Changing a minibinder against a gamma-butyrobetaine hydroxylase-like domain

The starting design is a 68-residue minibinder that lays its first strand alongside a strand of the target, a gamma-butyrobetaine hydroxylase-like N-terminal domain-containing protein. All structures and binding effects described here are computed, not measured.

Target: MTTSTPNVTDLKLKRKSRILEISFDNGEQYQLTCEMLRVYSPSAEVHGHGNPKLVTHKKNVNITRIEPVGNYAVKIVFDDGHDTGLFSWQVLYDLATHQVELWEKYLARLRAEKASREPLIAMNIKYN

Starting design: GVDVEALMAEYEVLPIVLDDDEPKVVPLILARRDGSAPARPAEFRFASEREADRFVREVRRLRALQAQ

Co-folded model of the target and the binder:
Amino acid sequence: MTTSTPNVTDLKLKRKSRILEISFDNGEQYQLTCEMLRVYSPSAEVHGHGNPKLVTHKKNVNITRIEPVGNYAVKIVFDDGHDTGLFSWQVLYDLATHQVELWEKYLARLRAEKASREPLIAMNIKYN
Amino acid sequence: GVDVEALMAEYEVLPIVLDDDEPKVVPLILARRDGSAPARPAEFRFASEREADRFVREVRRLRALQAQ
Repeated sequence: MTTSTPNVTDLKLKRKSRILEISFDNGEQYQLTCEMLRVYSPSAEVHGHGNPKLVTHKKNVNITRIEPVGNYAVKIVFDDGHDTGLFSWQVLYDLATHQVELWEKYLARLRAEKASREPLIAMNIKYN
Repeated sequence: GVDVEALMAEYEVLPIVLDDDEPKVVPLILARRDGSAPARPAEFRFASEREADRFVREVRRLRALQAQ
């Protein structure tokens, strides 16, 4: 039995809260942070050769543009310049429905590697 | 005015893409129902947020009817 993916009907970018709200044609609605979308962006640059690269310092990232790709996916362009992530309806639904588990795994990896979500704020810090 | 029934007779509206910093702008992703071209964005700009909201409600209403 194959698993069917519901189609996205609505995307609402909430810029102040850095949330993408996603509605599916099965009546379900989810909110994903821009950071989570950036961290789990399905691109070769994020996944690296054989081992997923840990994405850090993206707590305040926002989406600048959402572009259609075919009939069943969007490219999401982030304000840090990342524009290579292709988000199919299946990718979006998988992230939305597993977001709690995926986020906890991300946080655990940050702790294990002693890495930070905080932006790289360089102006006044770089003299220390 | 935009004739939403005529638009949606020719195009399937994939996601409605909204930006809460642009309440008068409704970008849609449109796919021709005859399959003759890939999906493309179309941006609809209104004089007021009320008009944009009315447009969005009509798109959602017609999409729901077409899904029956």

Binder I16, L18 and D20 form backbone hydrogen bonds with target T9, L11 and L13. Binder D19 makes a salt bridge to target R15, and binder R60 and R63 reach from a helix to target D10. Binder P15 lies against target W89, while binder I29 and P41 cover target P68.

Below, residues belong to the binder unless marked as the target's. Each design is built from and compared with the incumbent, the best so far.

1. Do I16F, D20N, D21Q and P41A together gain affinity? No, predicted affinity falls sharply. The design has no reliable placement, so its contacts cannot be read. Two changes affect residues that pair with the target strand, but any of the four could be responsible.

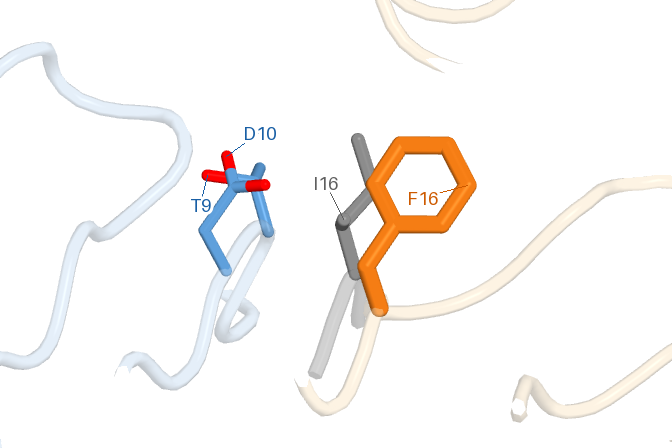
I16F beside target T9 and D10, with the old side chain gray, the new one orange and target residues blue. Here and below, any dashes link polar atoms that lie close in one sampled model; some don't hold up in repeat predictions, and the text doesn't count them.

2. How does binding respond to P15V, A31L and A39P? It improves greatly in the prediction, and all three enter the incumbent. V15 keeps proline's contact with target W89 and trades target V8 and T9 for D10 and L11. Valine favors strands and restores a backbone NH, which may suit this pairing. P39 settles against target G70 and N71, which alanine only grazed, while position 31 stays peripheral. L14 and V17 loosen their contacts, and no change can take sole credit.

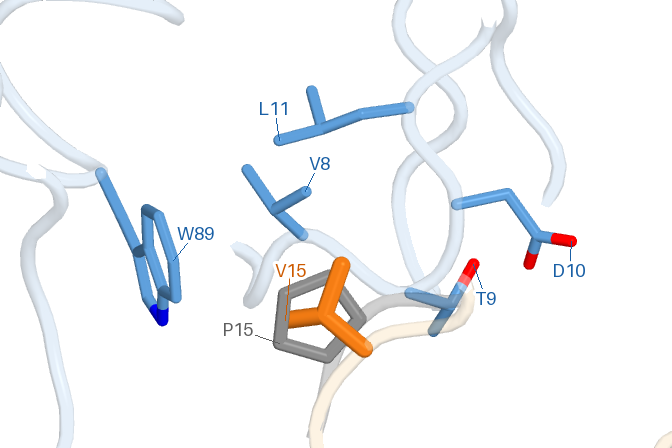
P15V with target V8, T9, D10, L11 and W89.

3. Do L14F, D19H, D21E and I29L sacrifice binding strength? Yes, much of it is predicted to go. F14 reaches target P68 and W89, and L29 keeps isoleucine's contact with target P68. However, H19 gives up the salt bridge to target R15, and P39 leaves target N71. E21 forms its own bridge to target R15, apparently without making up the loss.

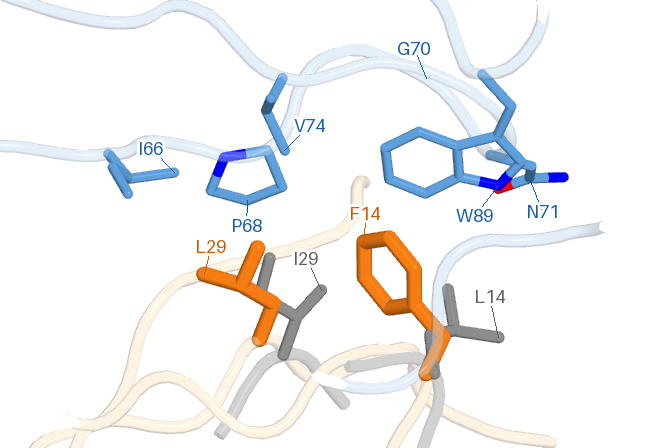
L14F and I29L with target P68, N71 and W89.

4. Is the combination I16L, L18V and R60N affinity-enhancing, affinity-reducing or neutral? Strongly affinity-reducing, by prediction. No dependable complex emerges. The strand changes look conservative but reshape both hydrophobic residues in the pairing, and neutral asparagine cannot reproduce the salt bridge from R60 to target D10.

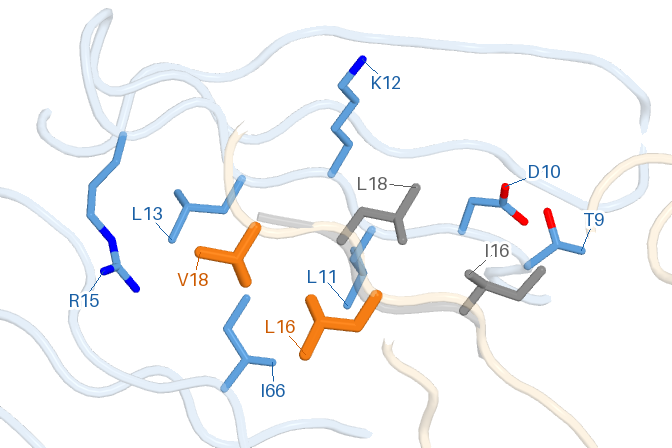
I16L and L18V along target T9 to L13.

5. Is affinity gained with V15R, V17Y, D19F and D20Q? No, modelled affinity drops steeply. Y17 spreads over target L11, I66 and P68, and Q20 keeps the backbone pairing. But position 15 loses target D10 and L11, and F19 exchanges the salt bridge for nonpolar contacts. Although D21 now bridges to target R15, P39 and P41 lose target G70 and P68, respectively, so the added bulk may unseat neighboring parts.

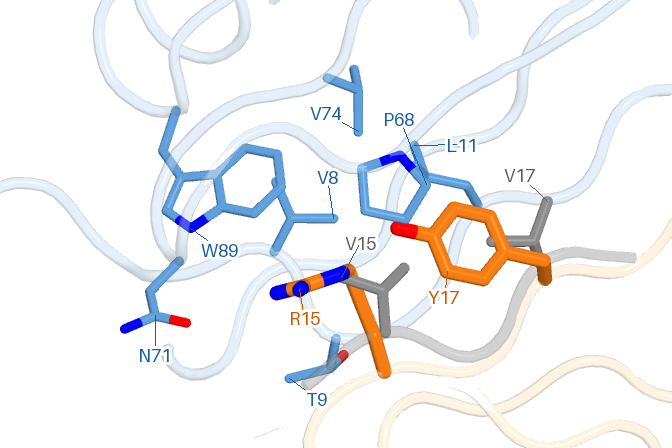
V15R and V17Y with target L11, P68 and W89.

6. What is the binding outcome of I16F, L18V and P39K? Predicted binding is severely impaired. The binder shifts, and positions 16 and 18 lose their backbone hydrogen bonds, lying instead against target L13. V15 bonds to the backbone of target T9 but leaves target W89, and K39 loses proline's hold on target G70 and N71. Disrupted strand pairing is a likely cost.

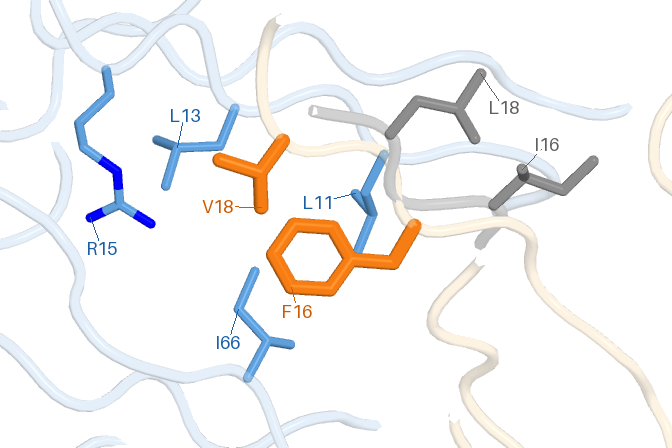
I16F and L18V with target L11, L13 and I66, the old binder laid onto the new pose.

7. Is strength given up with V17E, D21K, I29L and P39L? Yes, the design is expected to bind less well. The binder moves, and E17 makes the backbone bonds to target L11 and L13 that belonged to L18, suggesting a slipped strand. L29 stays at target P68, and L39 gains target P68 and W89. Meanwhile V15 loses its main contacts, and K21 leaves the like-charged target R15.

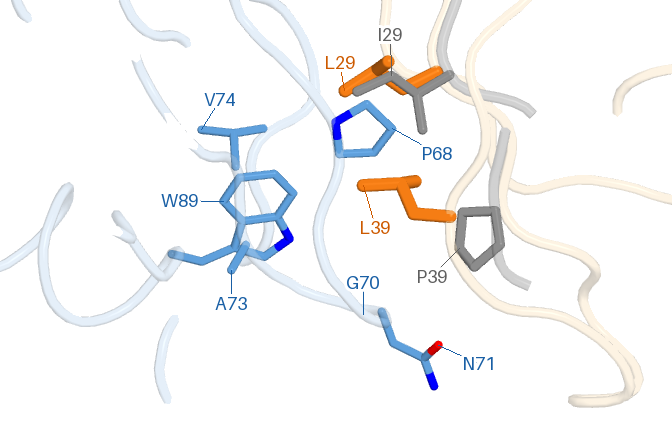
P39L and I29L with target P68, G70, N71 and W89.

8. Do L14Q, D20Y, R40V and R63Q enhance affinity, reduce it or leave it alone? They reduce computed affinity heavily. The binder's position becomes uncertain. L14 and R40 were marginal to the interface, so the likelier causes are a bulky ring at the end of the paired strand and the loss of a charge facing target D10.

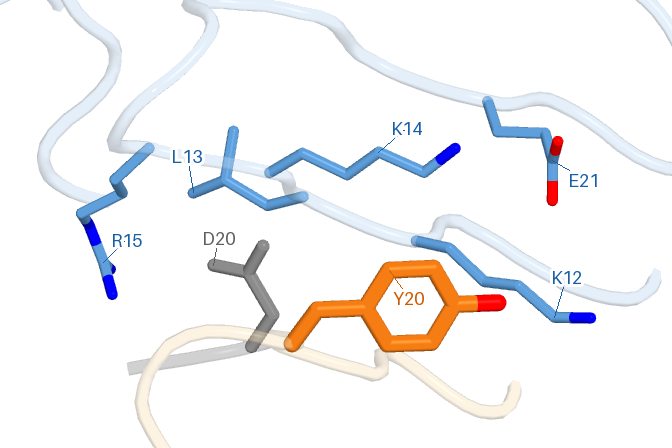
D20Y near target K12, L13, K14 and R15.

9. Does the set D21I, R40H and R63L raise affinity? No, it lowers predicted affinity. I21 keeps contact with target R15 and adds target K16, while position 40 remains marginal. L63 loses arginine's salt bridge to target D10 and its hydrogen bond to the backbone of target T9. Leucine can make neither, which plausibly explains the decline.

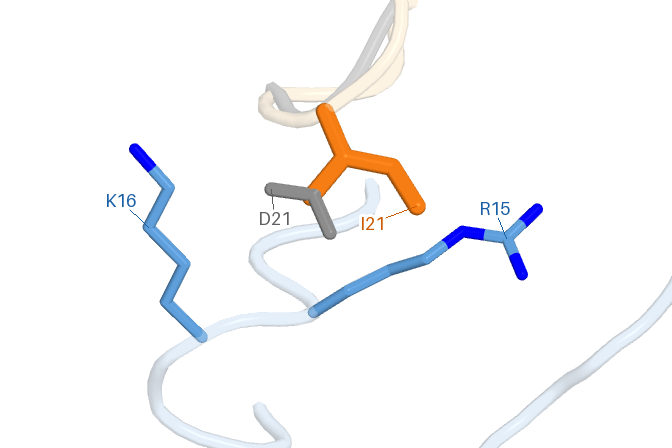
D21I with target R15 and K16.

10. How does binding fare with L14I, D19R, D20N and L31F? Far worse, according to the prediction. No trustworthy arrangement is found. Two acids disappear beside target K14 and R15, and one becomes a positive charge, so repulsion is a reasonable suspect.

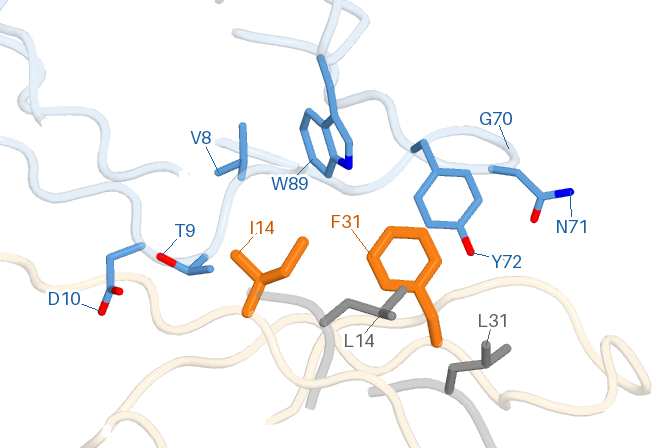
L14I and L31F near target T9, N71 and W89.

11. Do Y11D, K24R, A42T and A64D cost binding strength? No, predicted strength improves, and all four join the incumbent. None of these positions holds a steady contact with the target before or after, so contacts do not explain the gain. An effect through the binder's fold or its more negative charge is possible.

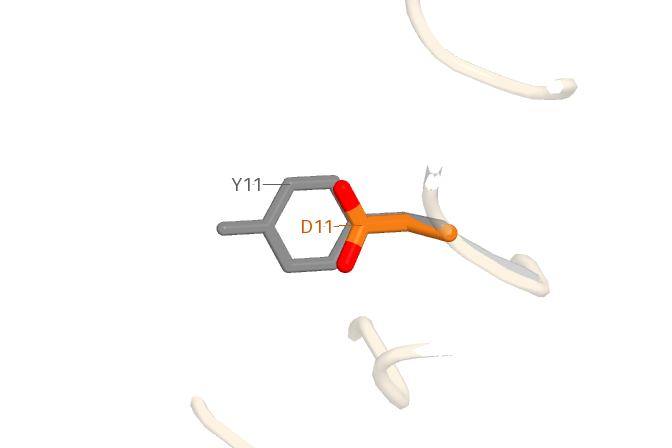
Y11D, with no target residue close enough to be drawn.

12. Where do L14W, D19V and D20V fall: affinity-enhancing, affinity-reducing or neutral? They are predicted to be strongly affinity-reducing. Where leucine made only glancing contacts, W14 meets target P68, N71, Y72 and W89 and hydrogen-bonds to the target backbone. V20 keeps the strand pairing, but V19 loses the salt bridge to target R15. Although E22 supplies another, removing both acids may outweigh the new packing.

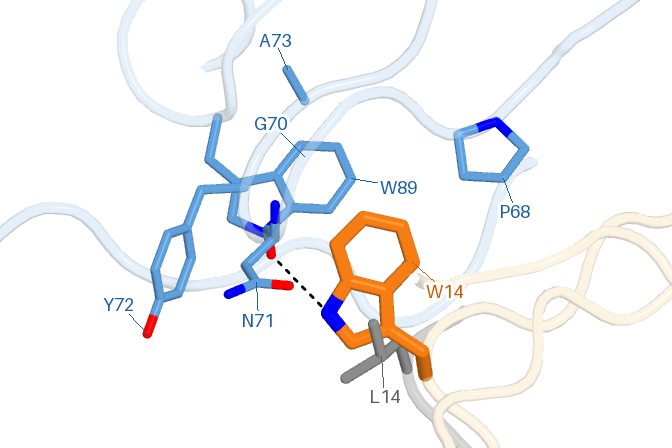
L14W with target P68, N71, Y72 and W89.

13. Does affinity rise with V15P, R50A and D53E? No, computed affinity falls a long way. Proline again loses target D10 and L11. V17 regains contacts, but I16, L18 and P39 lose their packing against target D10, K12 and G70, respectively. Positions 50 and 53 lie off the interface, so this result and design 2 both point toward valine at 15, without isolating it.

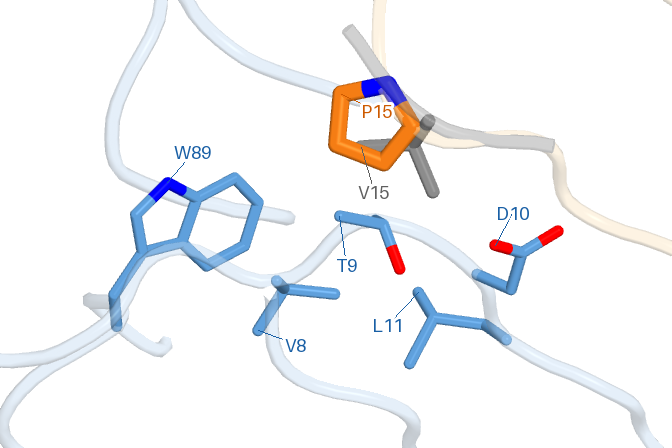
V15P with target V8, T9, D10, L11 and W89.

14. What happens to binding with D19H, D21N and L31I? The prediction is impaired binding. Positions 21 and 31 keep their contacts, whereas H19 loses target R15 and only brushes target L13. Histidine cannot supply aspartate's negative charge, so the missing salt bridge is the most direct explanation.

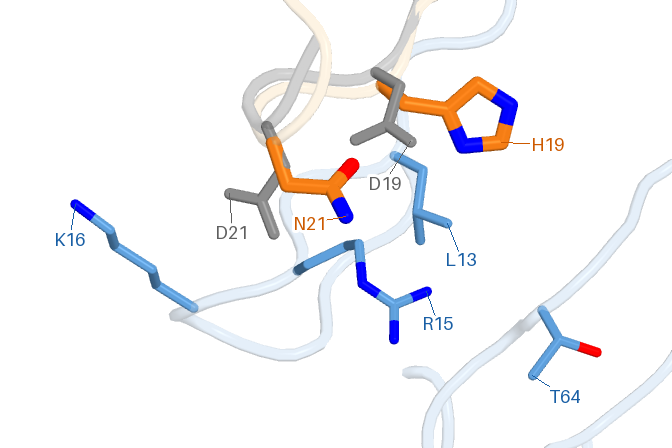
D19H and D21N with target L13, R15 and K16.

15. Is binding strength sacrificed by I16R, D19Y and D21E? Yes, the predicted loss is large. The complex cannot be modelled with confidence. Y19 removes the acid facing target R15, and R16 puts a positive charge near target D10, where R60 and R63 already gather and might repel it.

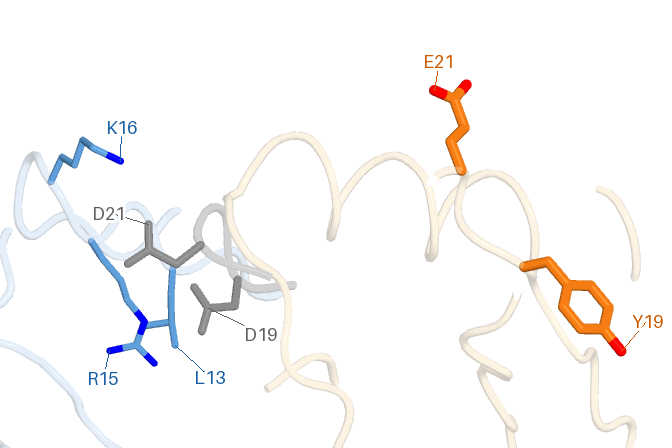
D19Y and D21E near target L13, R15 and K16, the variant laid onto the earlier design's pose.

16. Are L14S, I16Y and P41F favorable, unfavorable or neutral for affinity? Highly unfavorable, as modelled. Y16 adds a hydrogen bond to target D10, but the backbone bond to target T9 passes from position 16 to S14. V15 loses target D10, while F41 keeps proline's contact with target P68. The strand may be distorted despite its new bonds.

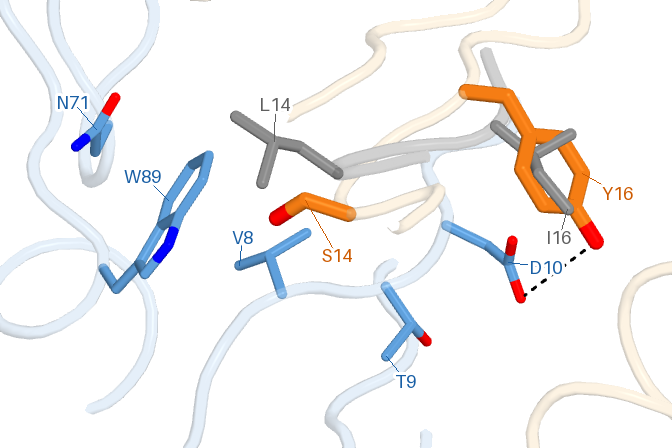
I16Y and L14S with target T9, D10 and W89.

17. Do I16S, V17I and R63H bring a gain in affinity? No, expected affinity is far lower. No convincing placement remains. Serine lacks isoleucine's bulk and strand preference, and histidine is shorter than arginine and mostly uncharged, so two contacts with target D10 may weaken together.

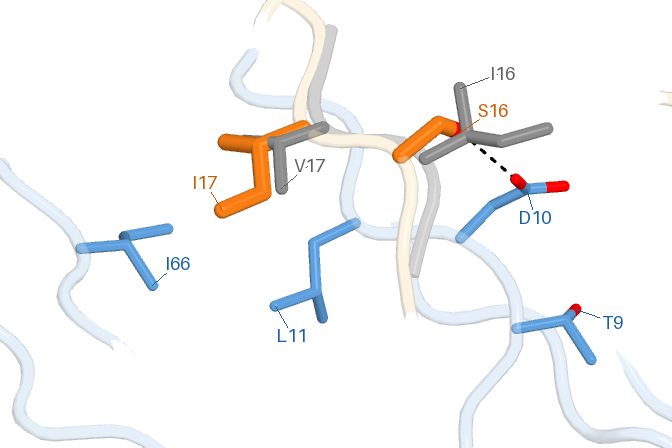
I16S and V17I near target T9, D10, L11 and I66.

The best design is design 11, predicted to bind far better than the start and with a confidently modelled interface. It carries P15V, A31L and A39P, together with Y11D, K24R, A42T and A64D.

Final design: GVDVEALMAEDEVLVIVLDDDEPRVVPLILLRRDGSAPPRPTEFRFASEREADRFVREVRRLRDLQAQ

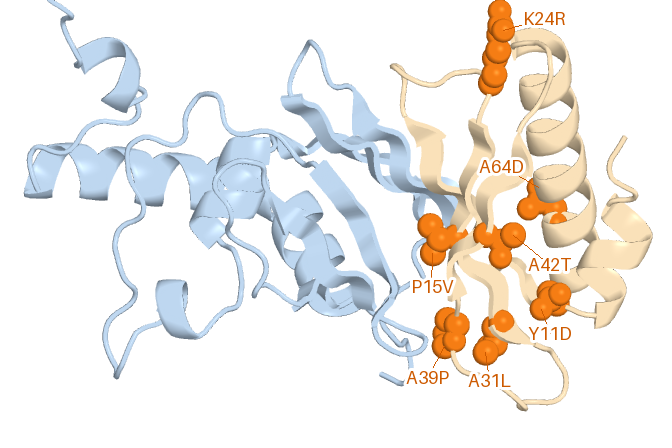
The final complex, with the target pale blue, the binder pale orange and side chains that differ from the start as orange spheres.

The predictions favor a binder that pairs with target T9 to L13 through I16, L18 and D20, with valine at 15 against target L11 and W89. They favor an acid at 19 facing target R15, and arginines at 60 and 63 facing target D10. Modest nonpolar side chains complete the interface, with I29 and P41 over target P68 and P39 against target G70 and N71.

They disfavor proline at 15, replacements for I16, a shorter side chain at 18, and removal of the charges at 19, 20, 60 or 63. Designs that add contacts through aromatic residues at 14 or 17 also fare poorly. Because every change comes in a group, these preferences remain inferences, but they consistently favor preserving the strand pairing and its flanking salt bridges over adding bulk.